# A minibinder for a calcineurin-like phosphoesterase domain

The target is a calcineurin-like phosphoesterase domain-containing protein from Dothideomycetes incertae sedis. Every structure and every effect on binding described here is a computer prediction, not a measurement.

Target sequence: MCLLGDIGLAKDEGLFIFLEKLLAGTPNLKIFYVMGNHEPYQISIQDTQSGFSAFEKSMTHQYDHRFILLDRKRFDSNETITVLGCTLWTSIMPSEILTVSSRLTDWNEIRGIKGWSVDDHLNAHKEDLTWLNQEVQKTNQTEPDRQIAILTYHSLATDPTANNSAHTGNDVKLGFVTDLSSQSCWTNPQVKLWAFGHNHYSCSYRDEANGKLVVSN

Starting binder, 66 residues: MDIDIRSVRFEFESPNGSVKIFEFVFLIDDDDDDRDEVVDEVQRLLREDRPPDDDLPPENLRIRVR

The binder's second strand lies along the target's first, with a backbone hydrogen bond from binder Val25 to target Cys2. Its helix rests against the target helix bearing Phe18, Lys21 and Leu22, and the following loop reaches target Ile7 and Leu15. Near its N-terminus, Ile3 and Ile5 meet target Leu193.

Each candidate is made from and compared with the template, the best design so far. Changes are always in the binder.

## The second strand and the loops

The first candidate, with leucine in place of Ile3, proline in place of Glu23 and leucine in place of Val25, is disfavored by the calculation. No reliable complex emerges, so its contacts cannot be read. Proline lacks a backbone NH and may disturb the strand, but the three changes cannot be separated.

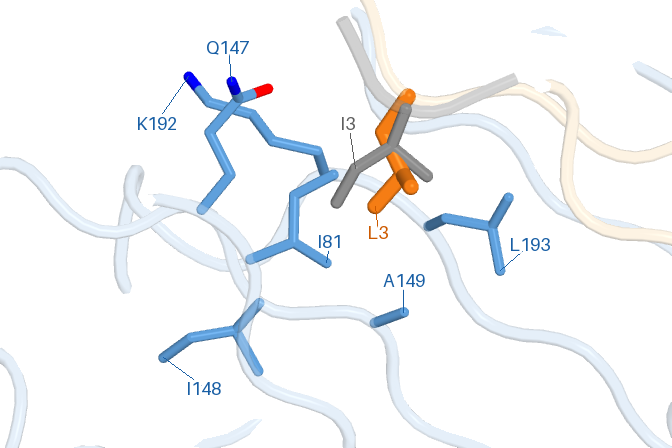
Leucine in place of Ile3 near target Ile81, Gln147 and Leu193, with the old side chain gray, the new one orange and target residues blue. These views use one predicted model apiece and draw its polar contacts as dashes; some don't hold up in repeat predictions, and the text doesn't count them.

Tryptophan in place of Glu37, isoleucine in place of Pro52 and valine in place of Asp53 together leave the prediction about level. Trp37 settles against target Thr26 and Pro27, and Val53 removes a negative charge near target Asp12. However, Ile52 lies against Asp12, giving up the proline's contacts with target Ile7, Leu15 and Phe18. The binder moves, and its Pro51 picks up Leu15. Gains and losses may cancel, and the template stays.

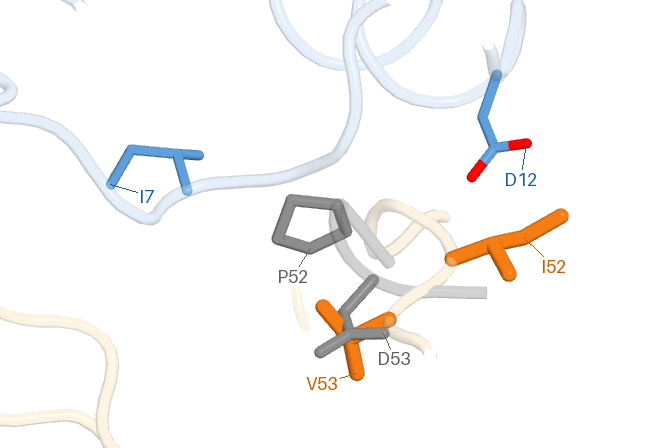
Isoleucine in place of Pro52 and valine in place of Asp53 near target Ile7 and Asp12, with the old binder overlaid on the new pose.

The calculation is largely indifferent to methionine in place of Leu27, glutamine in place of Arg50 and glutamate in place of Asp54. Met27 keeps target Cys2 and adds Leu151, Gln50 keeps target Gly14 and Ile17 but loses Glu13, and Glu54 still holds a like charge near target Asp12. Much of the chemistry is preserved, and none of the changes is kept.

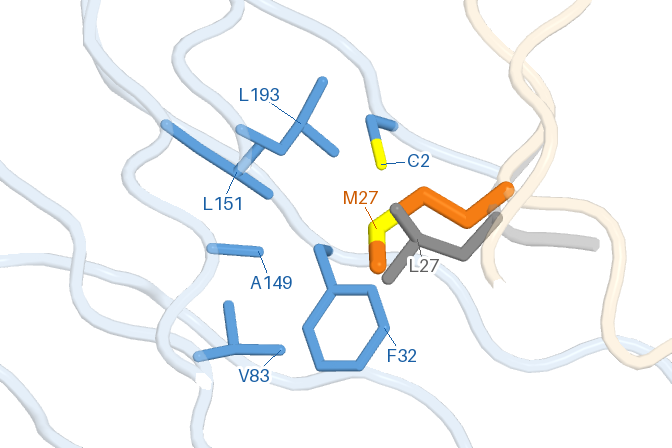
Methionine in place of Leu27, near target Cys2, Ala149, Leu151 and Leu193.

Aspartate in place of Glu23, on its own, is neither favored nor disfavored. The shorter acid still rests against target Asn217, and binder Arg9 gains a hydrogen bond to that residue's backbone. Either length seems to serve, and the template retains glutamate.

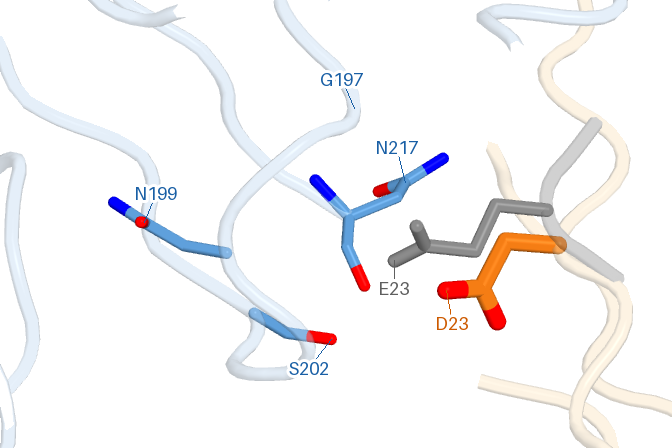
Aspartate in place of Glu23, near target Ser202 and Asn217.

## Hydrophobic patches beside the helix and strand

Isoleucine in place of Asp49 is favored by the calculation. The aspartate, just past the binder's helix, forms a salt bridge with target Lys21. Isoleucine trades this for contact with target Phe18, Lys21 and Leu22, as the binder shifts and its Val25 reaches target Leu4. Covering this largely nonpolar patch is probably worth more than an ion pair competing with water. This candidate becomes the template.

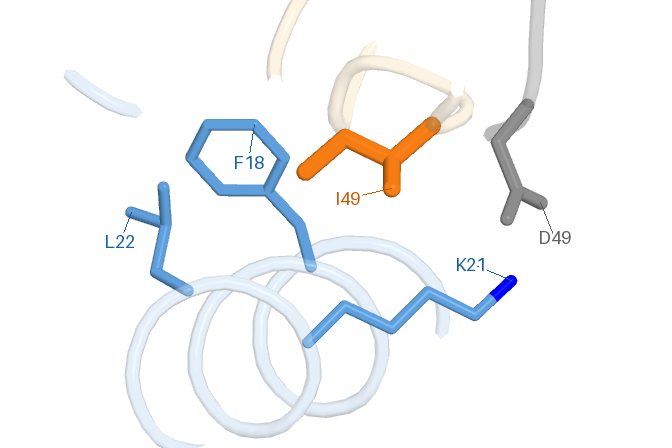
Isoleucine in place of Asp49, beside target Phe18, Lys21 and Leu22.

Leucine in place of Val25, now alone, is disfavored. The backbone bond to target Cys2 survives, but the side chain leaves target Leu4 for Val215, and in the shifted complex binder Phe22 loses target Ile7. Valine's compact, beta-branched shape suits strands and seems to fit this seam better, so it stays.

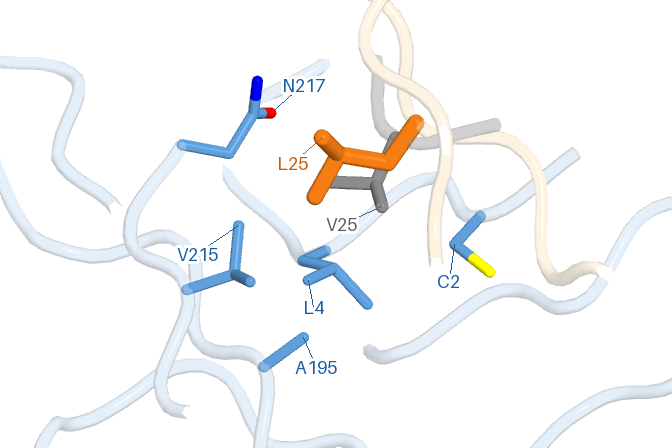
Leucine in place of Val25, among target Cys2, Leu4, Val215 and Asn217.

The calculation strongly disfavors threonine in place of Leu27. Leucine reaches from the loop after the second strand to target Cys2 and Leu193, whereas threonine yields no dependable placement of the binder. Since the candidate with methionine holds level, this site likely needs a long nonpolar side chain, and threonine is short and partly polar.

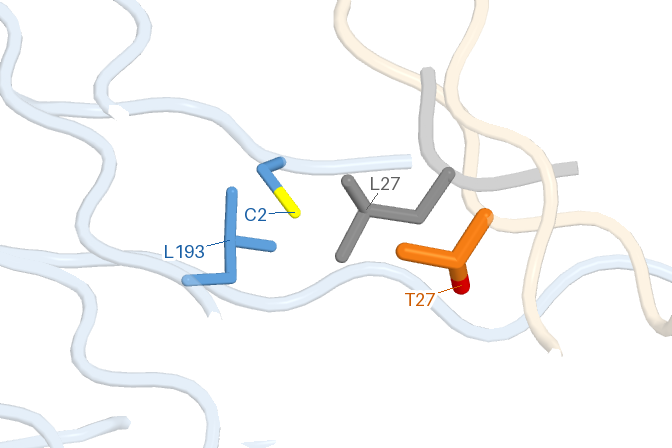
Threonine in place of Leu27, with target Cys2 and Leu193.

With phenylalanine in place of Pro52, the candidate is favored by the calculation. The new ring itself hardly explains this, since it only grazes target Ile7, while the proline contacts Ile7, Leu15 and Phe18. In the rearranged complex, binder Pro51 occupies that patch and binder Phe22 gains target Met1 and Leu3. The benefit is probably indirect, and Phe52 joins Ile49 in the template.

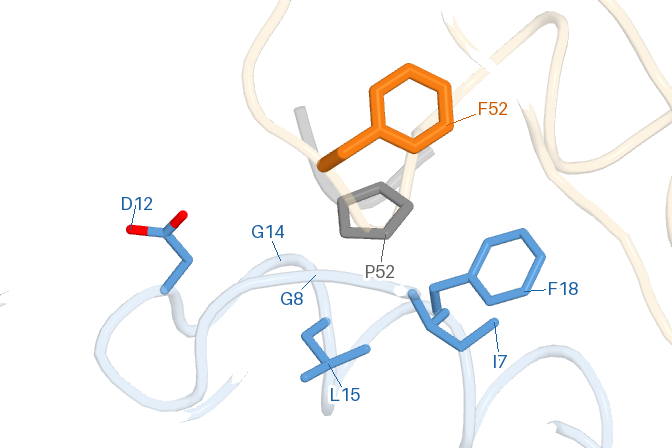
Phenylalanine in place of Pro52, near target Ile7, Leu15 and Phe18.

## Around target Ile7 and Phe18

Glycine in place of Phe22 is heavily disfavored. The ring spans target Met1, Leu3, Ile7 and Phe18, and glycine keeps no lasting contact. The binder shifts, and its Glu41 and Val42 lose target Leu22. Removing the ring probably leaves a hydrophobic gap, and glycine may also loosen the strand.

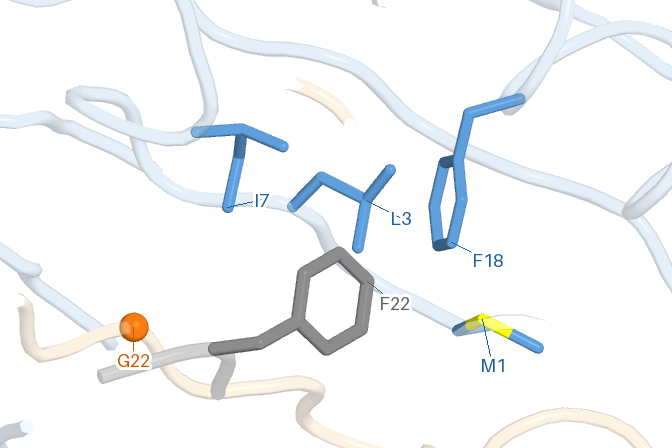
Glycine in place of Phe22, with target Met1, Leu3, Ile7 and Phe18.

Alanine in place of Pro51 is also disfavored by a wide margin. Proline sits against target Ile7, Leu15 and Phe18, but alanine makes no stable contact, and binder Phe22 comes away from target Met1, Leu3 and Phe18. The rigid proline ring may both fill the patch and shape the loop. The template keeps Phe22 and Pro51.

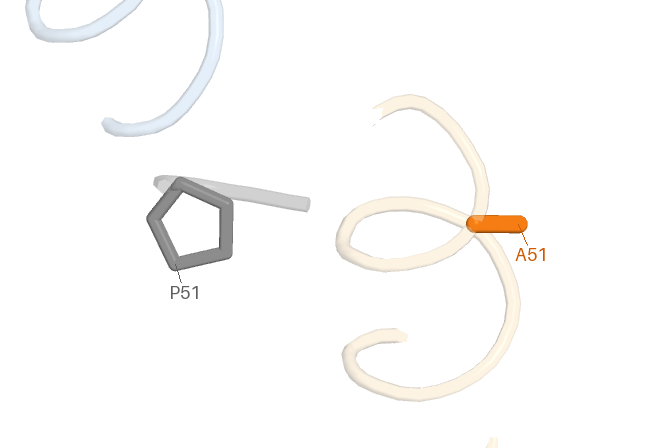
Alanine in place of Pro51, with the old binder overlaid on the new pose and no target residue near enough to draw.

## Across the binding face

A candidate combining leucine in place of Ile3, aspartate in place of Glu23 and aspartate in place of Ile28 is strongly disfavored. Leu3 keeps target Leu193 and adds Ile81, Asp23 stays by target Asn217, and position 28 has no persistent contact in either form. These local contacts do not explain the drop, though binder Phe22 again loses target Met1, Leu3 and Phe18.

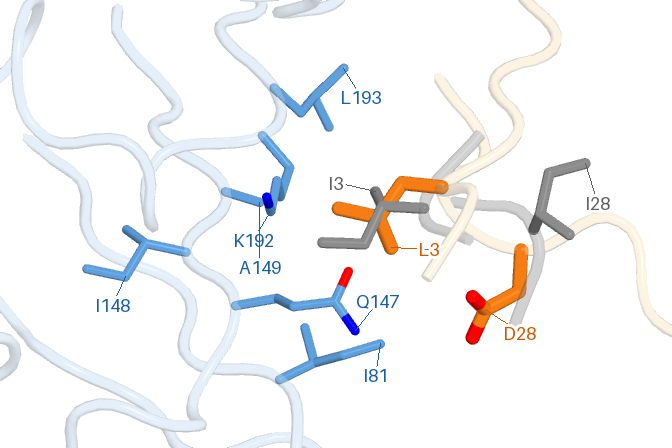
Leucine in place of Ile3 and aspartate in place of Ile28, with target Ile81, Gln147 and Leu193.

Isoleucine in place of Asp29, asparagine in place of Glu41 and valine in place of Pro51 are together sharply disfavored by the calculation. Ile29 finds target Ser77 and Ile81, but the shorter Asn41 loses target Leu22 and only brushes Gly25 and Thr26. Val51, like alanine, leaves the proline's patch. That is a plausible cause, though it is not isolated here.

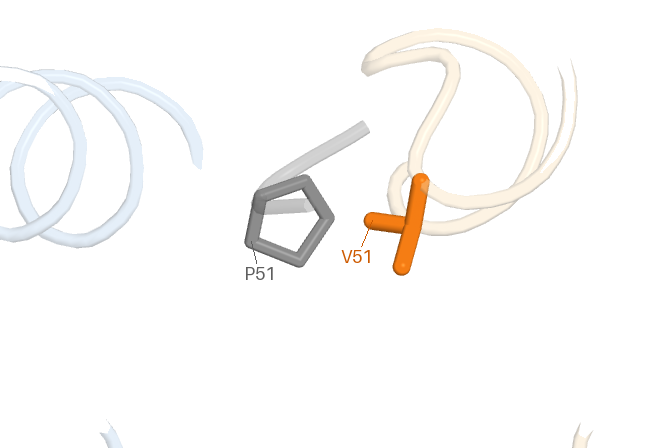
Valine in place of Pro51, with the old binder superimposed on the new pose and no target residue within drawing range.

The calculation markedly disfavors aspartate in place of Glu23 combined with proline in place of Leu27 and isoleucine in place of Val42. Asp23 and Ile42 keep their target partners, Asn217 and Leu22 respectively. Pro27 loses target Cys2 and Leu193 and just skims Met1. Given the threonine result, losing leucine's reach is the likeliest explanation.

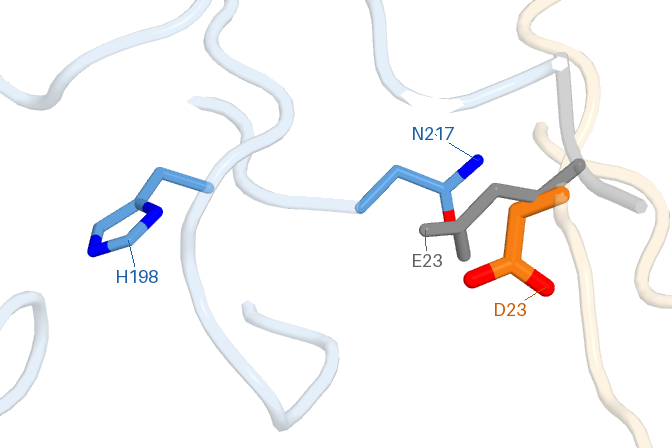
Aspartate in place of Glu23, near target His198 and Asn217.

Tyrosine in place of Phe24, phenylalanine in place of Val38 and isoleucine in place of Pro51 give a strongly disfavored candidate. No trustworthy pose results. In the template, Phe24 lies on target Met1 and Leu3, and Val38 on target Leu29. An added hydroxyl or extra bulk could suit those sites poorly, but the loss of Pro51 might suffice. The template is unchanged.

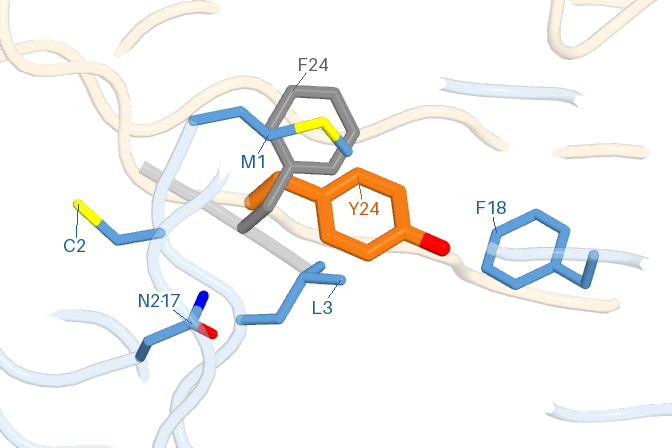
Tyrosine in place of Phe24, with target Met1, Leu3 and Phe18.

Proline in place of Ser7, aspartate in place of Glu23 and valine in place of Asp33 are jointly favored by the calculation. Pro7 rests against target Asn217, which serine scarcely reaches, and Asp23 remains there too. Binder Val8 and Arg9 gain hydrogen bonds to that residue. Val33 meets target Asn28 and Leu29, where aspartate has no regular partner, and binder Asp32 bonds to Asn28. Both rims seem better engaged, though no single change can be credited. All three are kept.

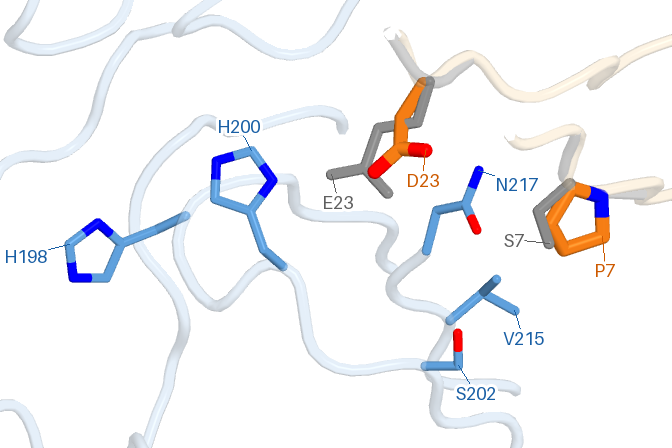
Proline in place of Ser7 and aspartate in place of Glu23, near target His200, Val215 and Asn217.

## The resulting interface

This last candidate is the best overall. It carries Pro7, Asp23, Val33, Ile49 and Phe52, has a confidently modelled interface, and is strongly favored over the start by the calculation.

Final binder: MDIDIRPVRFEFESPNGSVKIFDFVFLIDDDDVDRDEVVDEVQRLLREIRPFDDDLPPENLRIRVR

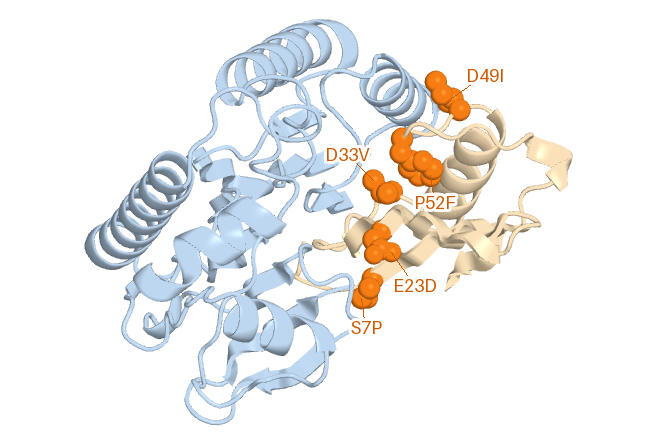
The whole final complex, with the target pale blue, the binder pale orange and side chains that differ from the start as orange spheres.

The predictions favor a hydrophobic center: a large ring at binder position 22 over target Met1, Leu3, Ile7 and Phe18, and proline at 51 against target Ile7, Leu15 and Phe18. Along the strand, they favor compact valine at 25, backbone-bonded to target Cys2, followed by a long nonpolar side chain at 27.

Past the helix, they prefer isoleucine to aspartate at 49, although Ile49 ends up against target Ile17 and binder Glu48 supplies the salt bridge to target Lys21. Phenylalanine at 52 appears to help indirectly. At the rims, Pro7 and Val33 are favored in combination with Asp23, a position where either acid is tolerated.

The predictions argue against stripping the ring from 22, replacing Pro51, lengthening Val25 to leucine, or putting a short or polar residue at 27. New peripheral contacts do not appear to make up for a disturbed center.